# Nanobody swaps against a Pseudomonas DUF6966 protein

The starting design was a 122-residue nanobody (VHH) whose three CDR loops lay against a mostly helical face of its target, a DUF6966 domain-containing protein from Pseudomonas.

Target sequence: MTFDVENSRAIRDVASQMIILLIDGGAGEWGRTLVLQVRNLDSDPESVASNILSMYSGMGSLNDVVLSKDGKILKKENDNLDDLRERLYQLCL

Starting nanobody: QVQLQESGGGLVQAGGSLRLSCAASGRTDDALAMGWFRQAPGKEREFVAAVLAFVDKTYNADSVKGRFTISRDNAKNTVSLQMNSLKPEDTAVYYCAASLYGEMKPEDVDYWGQGTQVTVSS

In silico complex, binder last:
Amino acid sequence: MTFDVENSRAIRDVASQMIILLIDGGAGEWGRTLVLQVRNLDSDPESVASNILSMYSGMGSLNDVVLSKDGKILKKENDNLDDLRERLYQLCL
Amino acid sequence: QVQLQESGGGLVQAGGSLRLSCAASGRTDDALAMGWFRQAPGKEREFVAAVLAFVDKTYNADSVKGRFTISRDNAKNTVSLQMNSLKPEDTAVYYCAASLYGEMKPEDVDYWGQGTQVTVSS
């Protein structure tokens, strides 16, 4: 995938939606990690895409995140996060 | 590291308005949320409003919804709270707060300001 203005906009849009879910669902550390990457998207989009892809690797990765609040699993929010995770992965390939 | 300095507090009549400002020294671009808490005498410090860094999302406590508006200027590293339709029960010390991970419970706040007094008289 080539990185251009339209691809960067799509990455920013999906990541921003994910950031809100992650913060609201008790995964603020991952939310902060994504914010730091999105900050650099205009200046270094290939590096940001590579860094985001690396977040999907290994145990305890972005793929393993489960959103919860007050000890309760947030089913609808986790379903939405699942969709956004897949979309973000495909955009960064 | 980061220091937060509040301004804009004071005495105002019920129904009036005040605008609080919070200037951060150092960089708070690492903090995912900035916002405001307040503490009335004899009460626990309570959440008022917050705004997230780099995304278009704000949060307001139910007691101030529709009356208070939080805004952020990332270039100036400032957060403001516009308080309209003030009531005597809004009387409190207002504290600027920053949270690295975006959780706005008092135990999750990483940086606190010194506080600014807001007094709403009837």
């Amino acid at each position: 995938m080539t990185f251009d203005v339209e691809n960067s906009r799509a990455i920013r849009d999906v990541a921003s939606q994910m950031i809100i879910l992650l913060i609201d669902g008790g995964a603020g550390e991952w939310g902060r990690t994504l914010v730091l990457q999105v900050r650099n998207l205009d200046s270094d989009p290939e590096s940001v895409a590579s860094n985001i892809l690396s977040m999907y690797s290994g145990m305890g990765s972005l793929n393993d995140v489960v959103l919860s609040k007050d000890g309760k699993i947030l089913k609808k929010e986790n379903d939405n996060l699942d969709d956004l995770r897949e979309r973000l992965y495909q955009l960064c390939l | 590291q980061v220091q937060l300095q509040e301004s804009g507090g004071g005495l105002v009549q019920a129904g009036g308005s005040l605008r609080l400002s919070c200037a951060a020294s150092g960089r708070t671009d690492d903090a995912l949320a900035m916002g405001w808490f307040r503490q009335a005498p004899g009460k626990e410090r309570e959440f008022v409003a917050a705004v997230l860094a780099f995304v278009d999302k704000t949060y307001n406590a139910d007691s101030v919804k529709g009356r208070f508006t939080i805004s952020r200027d990332n270039a100036k590293n400032t957060v403001s709270l516009q308080m309209n339709s003030l009531k005597p029960e809004d009387t409190a010390v207002y504290y600027c707060a920053a949270s690295l991970y975006g959780e706005m419970k008092p135990e999750d706040v990483d940086y606190w300001g010194q506080g600014t007094q807001v007094t709403v008289s009837s």

All structures and binding changes here were predicted computationally, and none was measured. Residues are numbered sequentially along each chain, without an antibody numbering scheme.

In CDR1, Asp29 and Asp30 formed salt bridges with target Arg39 and Arg32 respectively. In CDR2, Leu52, Phe54, Val55 and Lys57 covered a largely hydrophobic patch including target Ile19, Ile20, Ile23 and Val35, while Tyr59 hydrogen-bonded to target Asp24. In CDR3, Tyr101 rested on target Gly28, Glu29 and Arg32.

Each candidate was built from and compared with the parent sequence, meaning the best design up to that point.

## Leu32Pro, Phe54Tyr, Tyr59Phe and Glu103Asp

With these swaps across all three loops, the candidate scored below the parent sequence and could not be placed reliably on the target. Leu32 had packed against target Ile23, Gly31, Arg32 and Val35. Proline could have distorted CDR1, and Phe59 lacked the hydroxyl for bonding to target Asp24, but neither effect could be separated from the other swaps.

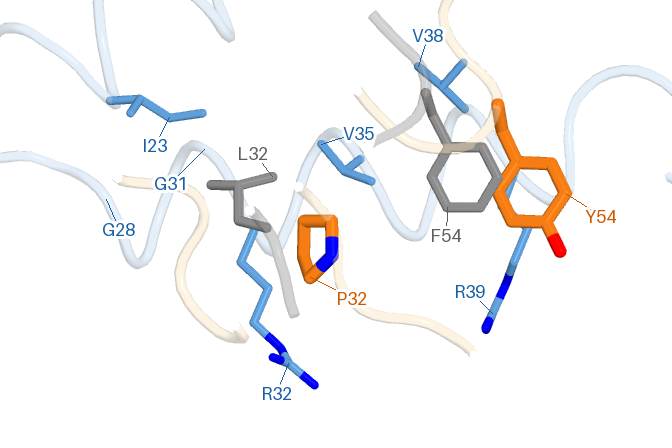
Leu32Pro and Phe54Tyr near target Ile23, Arg32, Val35 and Arg39, with old side chains in gray, new ones in orange and target residues in blue. Only one of the repeated predictions is pictured each time, with dashes for its possible hydrogen bonds; the discussion ignores those that don't recur across predictions.

## Leu32Met and Leu100Val

This pair scored above the parent sequence and was carried forward. In CDR1, Met32 kept the packing on target Arg32 and Val35 but gave up Ile23 and Gly31. In CDR3, Val100 settled against target Arg32, which leucine had only grazed. Flexible methionine and compact valine may have fitted better around that arginine, though their contributions were not separated.

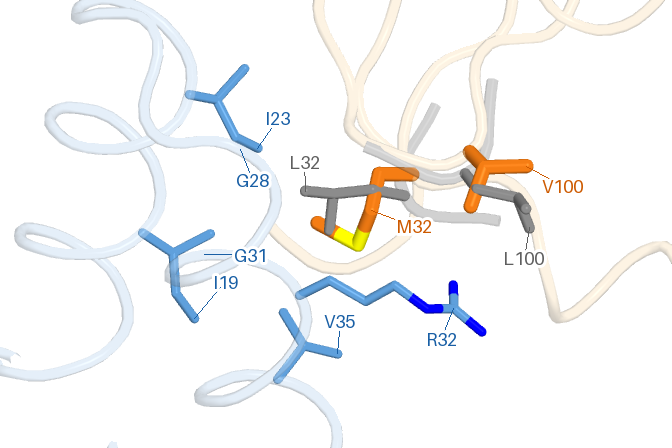
Leu32Met and Leu100Val with target Ile23, Gly31, Arg32 and Val35.

## Phe54Tyr

Made alone, Phe54Tyr scored level with the parent sequence and was not kept. Either ring at this CDR2 position lay against target Val35 and Arg39. The added hydroxyl found no new partner, suggesting that the ring itself supplied the useful contact.

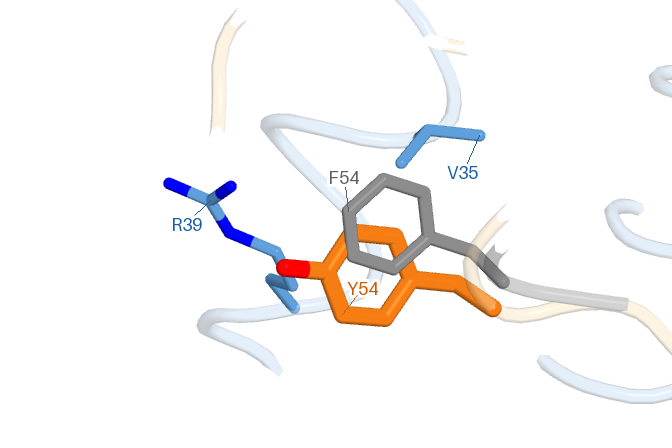
Phe54Tyr beside target Val35 and Arg39.

## Leu52Tyr and Lys57Met

The score fell far below the parent sequence with these CDR2 swaps, and no dependable pose emerged. Leu52 had packed on target Ile23, and Lys57 on target Ile20. Tyrosine may have been too bulky, or methionine may have been a poor substitute for a positive charge near target Asp24.

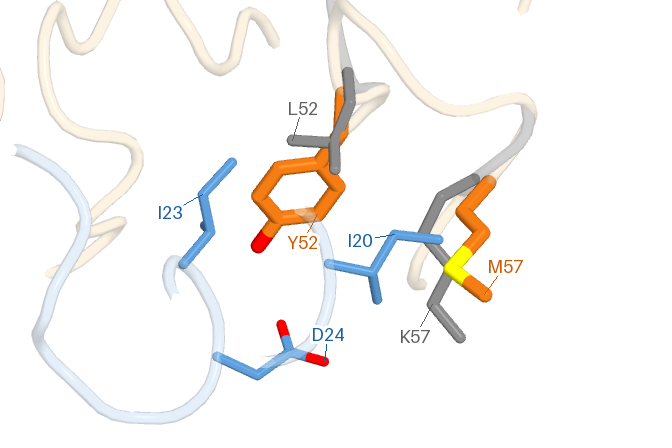
Leu52Tyr and Lys57Met laid onto the parent's pose, with target Ile20, Ile23 and Asp24.

## Met32Glu

Met32Glu in CDR1 lifted the score above the parent sequence and was retained. Methionine had packed on target Arg32 and Val35, whereas glutamate only brushed these and Ile23. The gains appeared elsewhere: binder Phe54 reached target Ile19 and Val38, and binder Glu103 hydrogen-bonded to the backbone of target Gly28.

The swap may have let the nanobody seat itself differently. A negative charge could also have suited the nearby target Arg32, although no salt bridge formed between them.

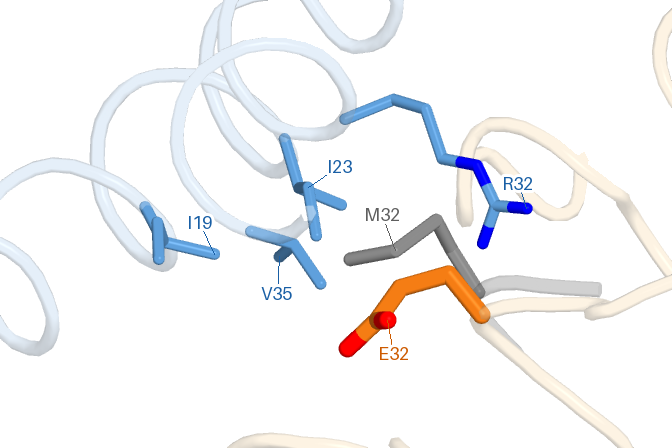
Met32Glu with target Ile19, Ile23, Arg32 and Val35.

## Asp30Asn, Ala31Gly, Leu52Ser and Tyr101Asp

This candidate scored far below the parent sequence, and its placement was uncertain. It neutralized Asp30, the salt-bridge partner of target Arg32, and made the adjacent CDR1 position more flexible. It also replaced the side chains covering target Ile23 and Gly28 with smaller, polar ones. Any of these changes could have contributed.

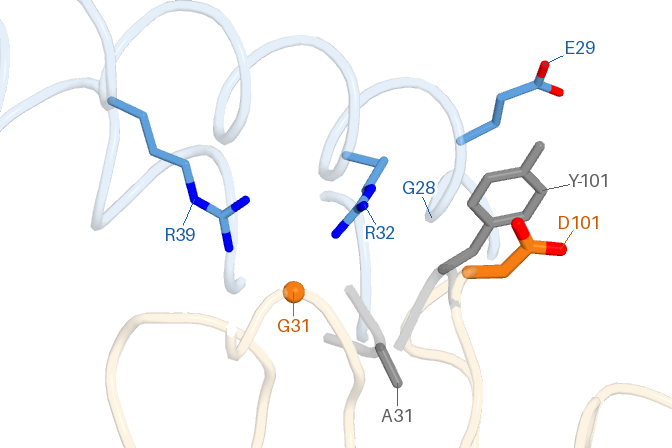
Tyr101Asp and Ala31Gly laid onto the parent's pose, with target Gly28, Glu29, Arg32 and Arg39.

## Asp30Met and Ala31Leu

Two hydrophobic swaps in CDR1 left the score far below the parent sequence, without a trustworthy pose. Methionine could not reproduce the salt bridge from Asp30 to target Arg32. Leucine added bulk where Ala31 had lightly touched the same arginine, so lost charge and crowding were both plausible causes.

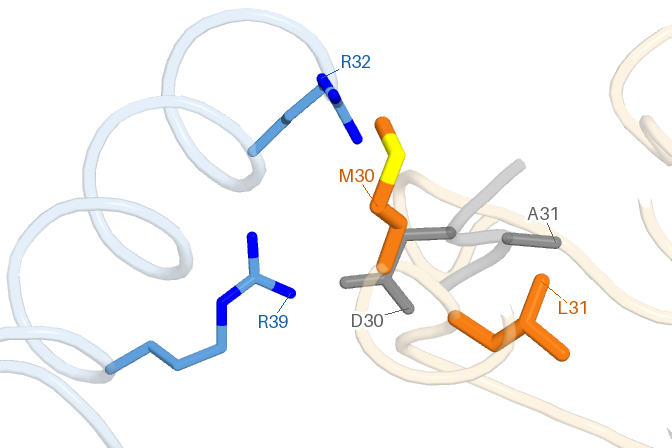
Asp30Met and Ala31Leu near target Arg32 and Arg39.

## Tyr101Asn

Tyr101Asn scored far below the parent sequence and gave no reliable placement. The CDR3 tyrosine had spread across target Gly28, Glu29 and Arg32. Glycine leaves the helix backbone exposed for a ring to lie on, and in this parent the smaller asparagine probably covered too little of it.

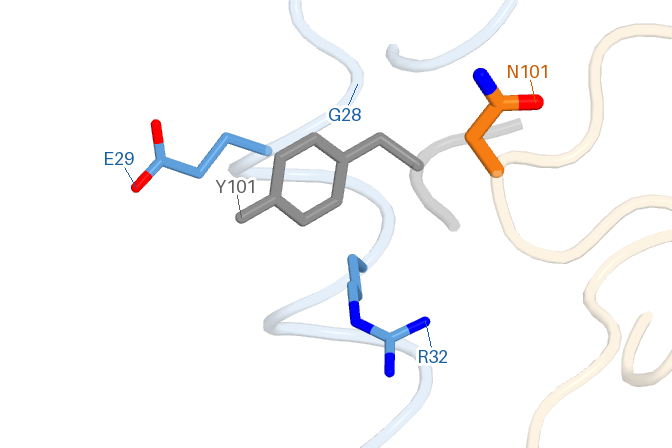
Tyr101Asn beside target Gly28, Glu29 and Arg32.

## Glu32Met and Glu103Arg

Together these swaps put the candidate far below the parent sequence. Met32 packed on target Ile23, Arg32 and Val35 more closely than glutamate had, but binder Phe54 lost target Ile19 and Val38. In CDR3, Glu103 had packed on target Gly26 and Gly28 and bonded to the Gly28 backbone, while arginine merely skimmed target Ile23 and Gly26.

A carboxylate can accept a backbone amide's hydrogen bond, which an arginine side chain cannot. That may have mattered, but the candidate also undid the earlier gain at position 32.

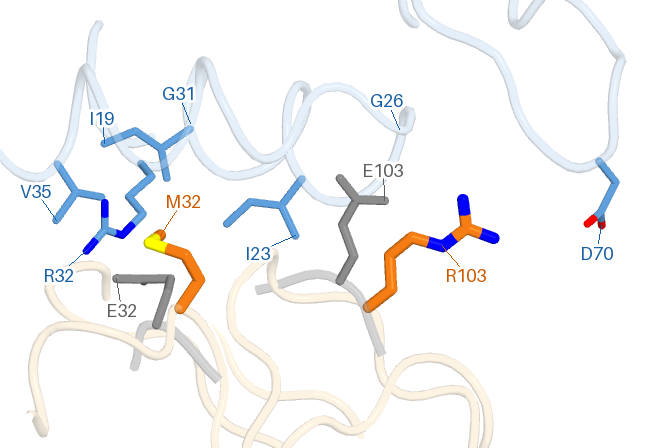
Glu32Met and Glu103Arg with target Ile23, Gly26, Arg32, Val35 and Asp70.

## Tyr59His

Histidine at this CDR2 position scored far below the parent sequence, leaving the pose unresolved. Tyr59 had both packed against target Asp24 and hydrogen-bonded to it. Histidine can donate a hydrogen bond too, but its shorter reach probably could not match the tyrosine hydroxyl.

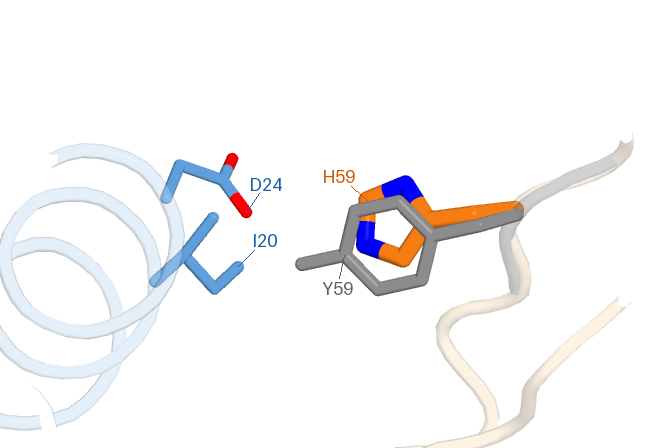
Tyr59His laid onto the parent's pose, with target Ile20 and Asp24.

## Asp30Ser and Val100Gly

The candidate with these two swaps came in far below the parent sequence and had no convincing pose. Serine removed the CDR1 charge paired with target Arg32. Val100 only grazed that arginine in this parent, but glycine could have loosened CDR3, so the lost salt bridge was not the only possible cause.

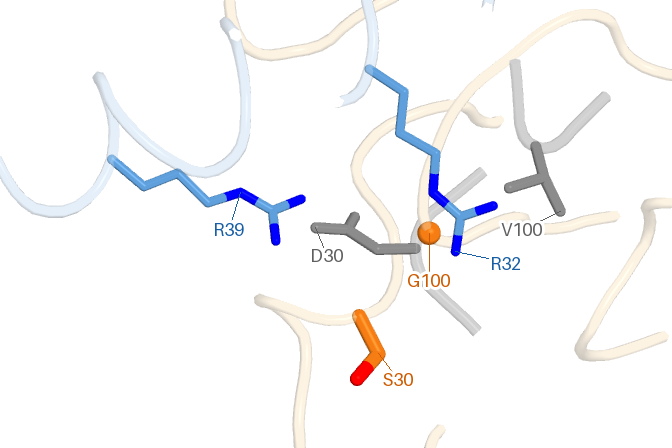
Asp30Ser and Val100Gly near target Arg32 and Arg39.

## Asp30Arg

Reversing this CDR1 charge dropped the score far below the parent sequence. The salt bridge to target Arg32 gave way to a glancing contact between two positive side chains. As a single swap, this was the clearest evidence that charge mattered at position 30, and it agreed with the losses in every combination that removed the aspartate.

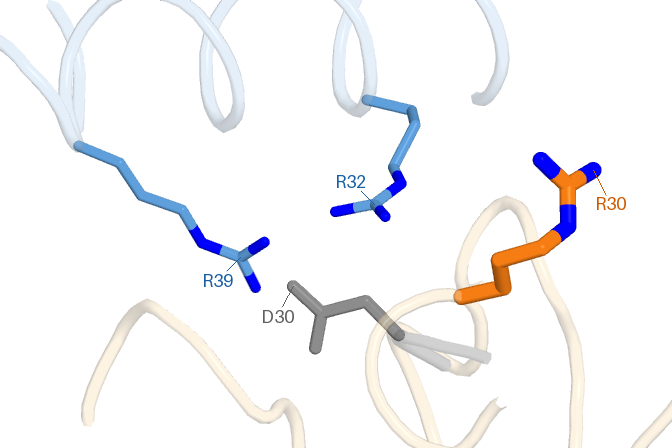
Asp30Arg facing target Arg32 and Arg39.

## Lys57Arg

Lys57Arg in CDR2 scored far below the parent sequence, with no dependable placement. Lysine had packed on target Ile20, close to Asp24. Arginine preserved the charge, so its broad, flat guanidinium group may have fitted poorly where the slimmer lysine had lain.

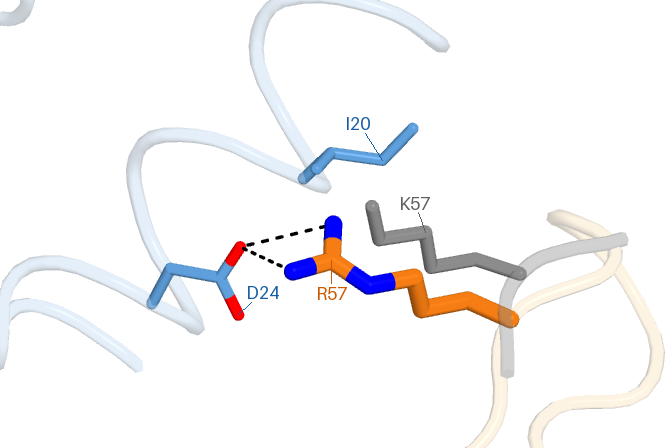
Lys57Arg beside target Ile20 and Asp24.

## Tyr101Phe

With phenylalanine at this CDR3 position, the score was far below the parent sequence and the pose was uncertain. A ring remained available to cover target Gly28, Glu29 and Arg32, and only the hydroxyl was gone. Tyr101 had shown no hydrogen bond to the target, so its contacts did not explain the loss.

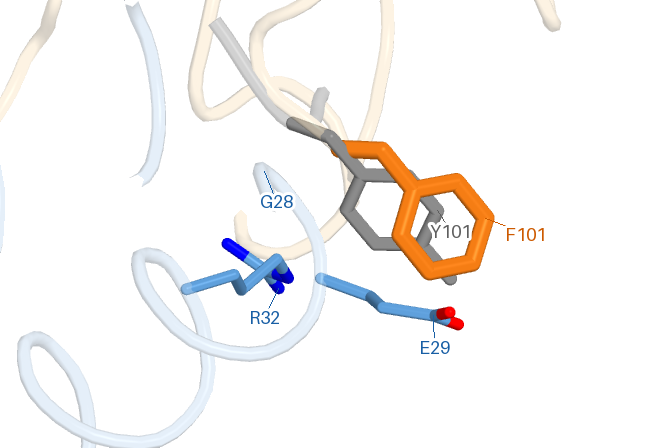
Tyr101Phe with target Gly28, Glu29 and Arg32.

## Tyr101Asp

On its own, Tyr101Asp scored far below the parent sequence and could not be positioned with confidence. Aspartate offered less surface than the ring it replaced. It also brought a negative charge near target Glu29, which may have outweighed any attraction to target Arg32.

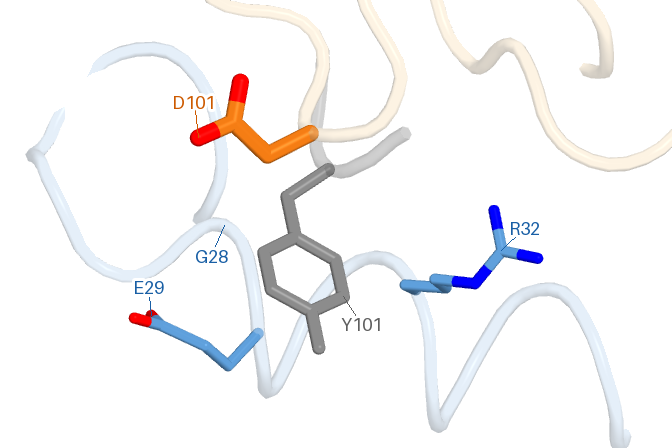
Tyr101Asp near target Gly28, Glu29 and Arg32.

## Tyr101Arg

Arginine at position 101 landed far below the parent sequence, again without a reliable pose. Its charge might have complemented target Glu29, but it would also have faced target Arg32. The mixed charges around the tyrosine's site seemed to suit neither a positive nor a negative replacement.

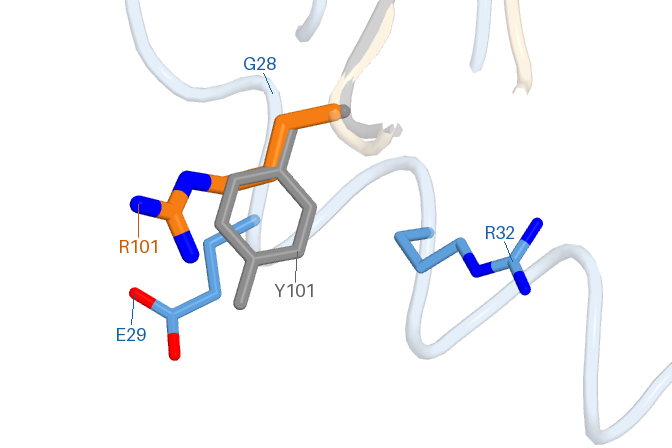
Tyr101Arg laid onto the parent's pose, with target Gly28, Glu29 and Arg32.

## Pro106Glu

Pro106Glu scored above the parent sequence and was carried forward. Neither residue at this CDR3 position made steady contact with the target, so the interface offered no direct explanation. Removing proline's backbone constraint may have helped the loop adopt a suitable shape.

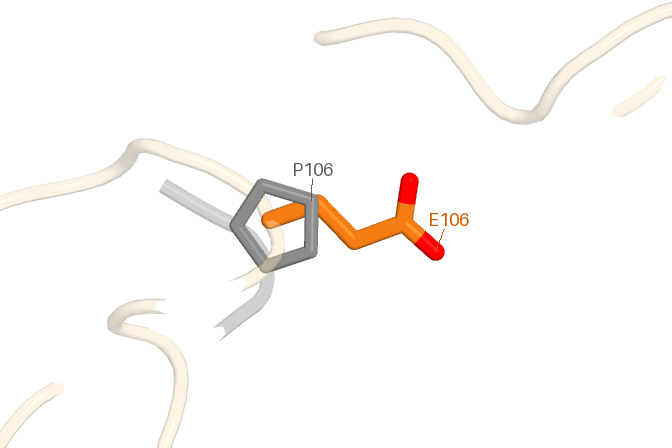
Pro106Glu, with no target residue close enough to be drawn.

## Ala53Leu, Thr58Ile, Tyr101Asn and Asp108Lys

This combination scored above the parent sequence and was kept. Asn101 packed on target Gly28 and Glu29 but lacked the tyrosine's contact with Arg32. Positions 53 and 58 in CDR2 and 108 in CDR3 had no steady target contact before or after.

Tyr101Asn alone had scored far below an earlier parent, so its effect apparently depended on the surrounding sequence. The accompanying swaps or the inherited Glu106 may have reshaped the loops to accommodate it, but no single swap could be credited.

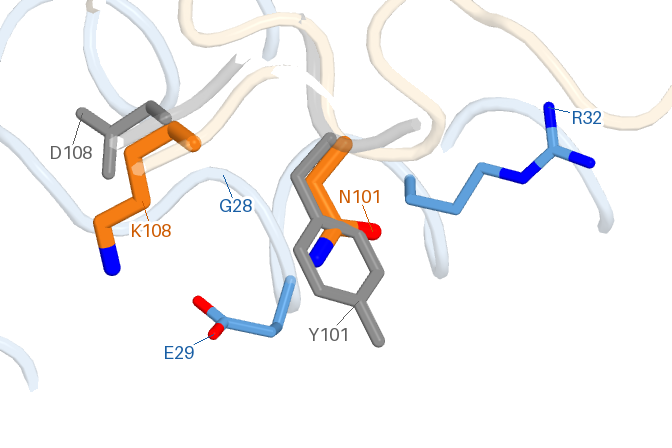
Tyr101Asn and Asp108Lys, with target Gly28, Glu29 and Arg32.

## The resulting design

The last candidate was the best overall and scored far above the starting design, with moderate confidence in its predicted interface. It carried Leu32Glu, Ala53Leu, Thr58Ile, Leu100Val, Tyr101Asn, Pro106Glu and Asp108Lys.

Final nanobody: QVQLQESGGGLVQAGGSLRLSCAASGRTDDAEAMGWFRQAPGKEREFVAAVLLFVDKIYNADSVKGRFTISRDNAKNTVSLQMNSLKPEDTAVYYCAASVNGEMKEEKVDYWGQGTQVTVSS

In this complex, binder Lys57 formed a salt bridge with target Asp24, and binder Glu32 packed on target Val35. Both original CDR1 salt bridges were absent, and binder Asp29 instead made a backbone hydrogen bond to target Arg32.

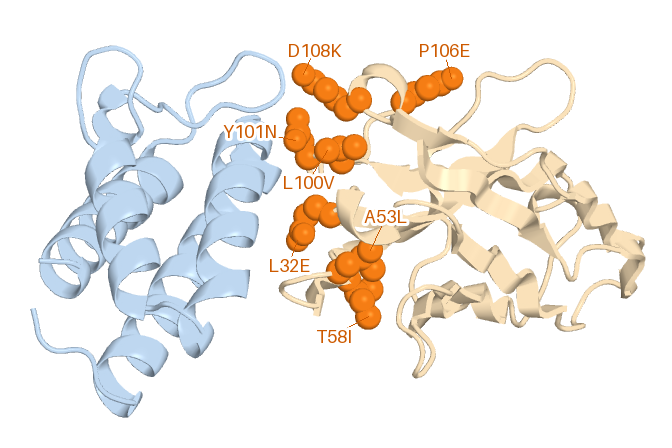
The whole final complex, with the target in pale blue, the binder in pale orange and side chains that differ from the start as orange spheres.

## What this target wants from a binder

The predictions favored hydrophobic CDR2 side chains against the target's helices: Leu52 on target Ile23, Val55 on target Ser16, Ile19 and Ile20, and an aromatic ring at 54 across target Ile19, Val35, Val38 and Arg39. Beside that patch, they favored Lys57 and Tyr59 as partners for target Asp24. Even arginine and histidine, respectively, were poor substitutes.

In CDR1, the predictions preferred glutamate to methionine at 32. They also supported keeping Asp30 and avoiding a positive charge there, although its salt bridge to target Arg32 did not persist in the final complex.

In CDR3, they favored Glu103 against the backbone of target Gly28, and glutamate over proline at 106, away from the interface. Position 101 did best with a neutral side chain bearing a polar group, lying over target Gly28 and Glu29: tyrosine in the earlier parents, and asparagine only in the final combination. Phenylalanine and charged residues there were choices to avoid in the backgrounds tested.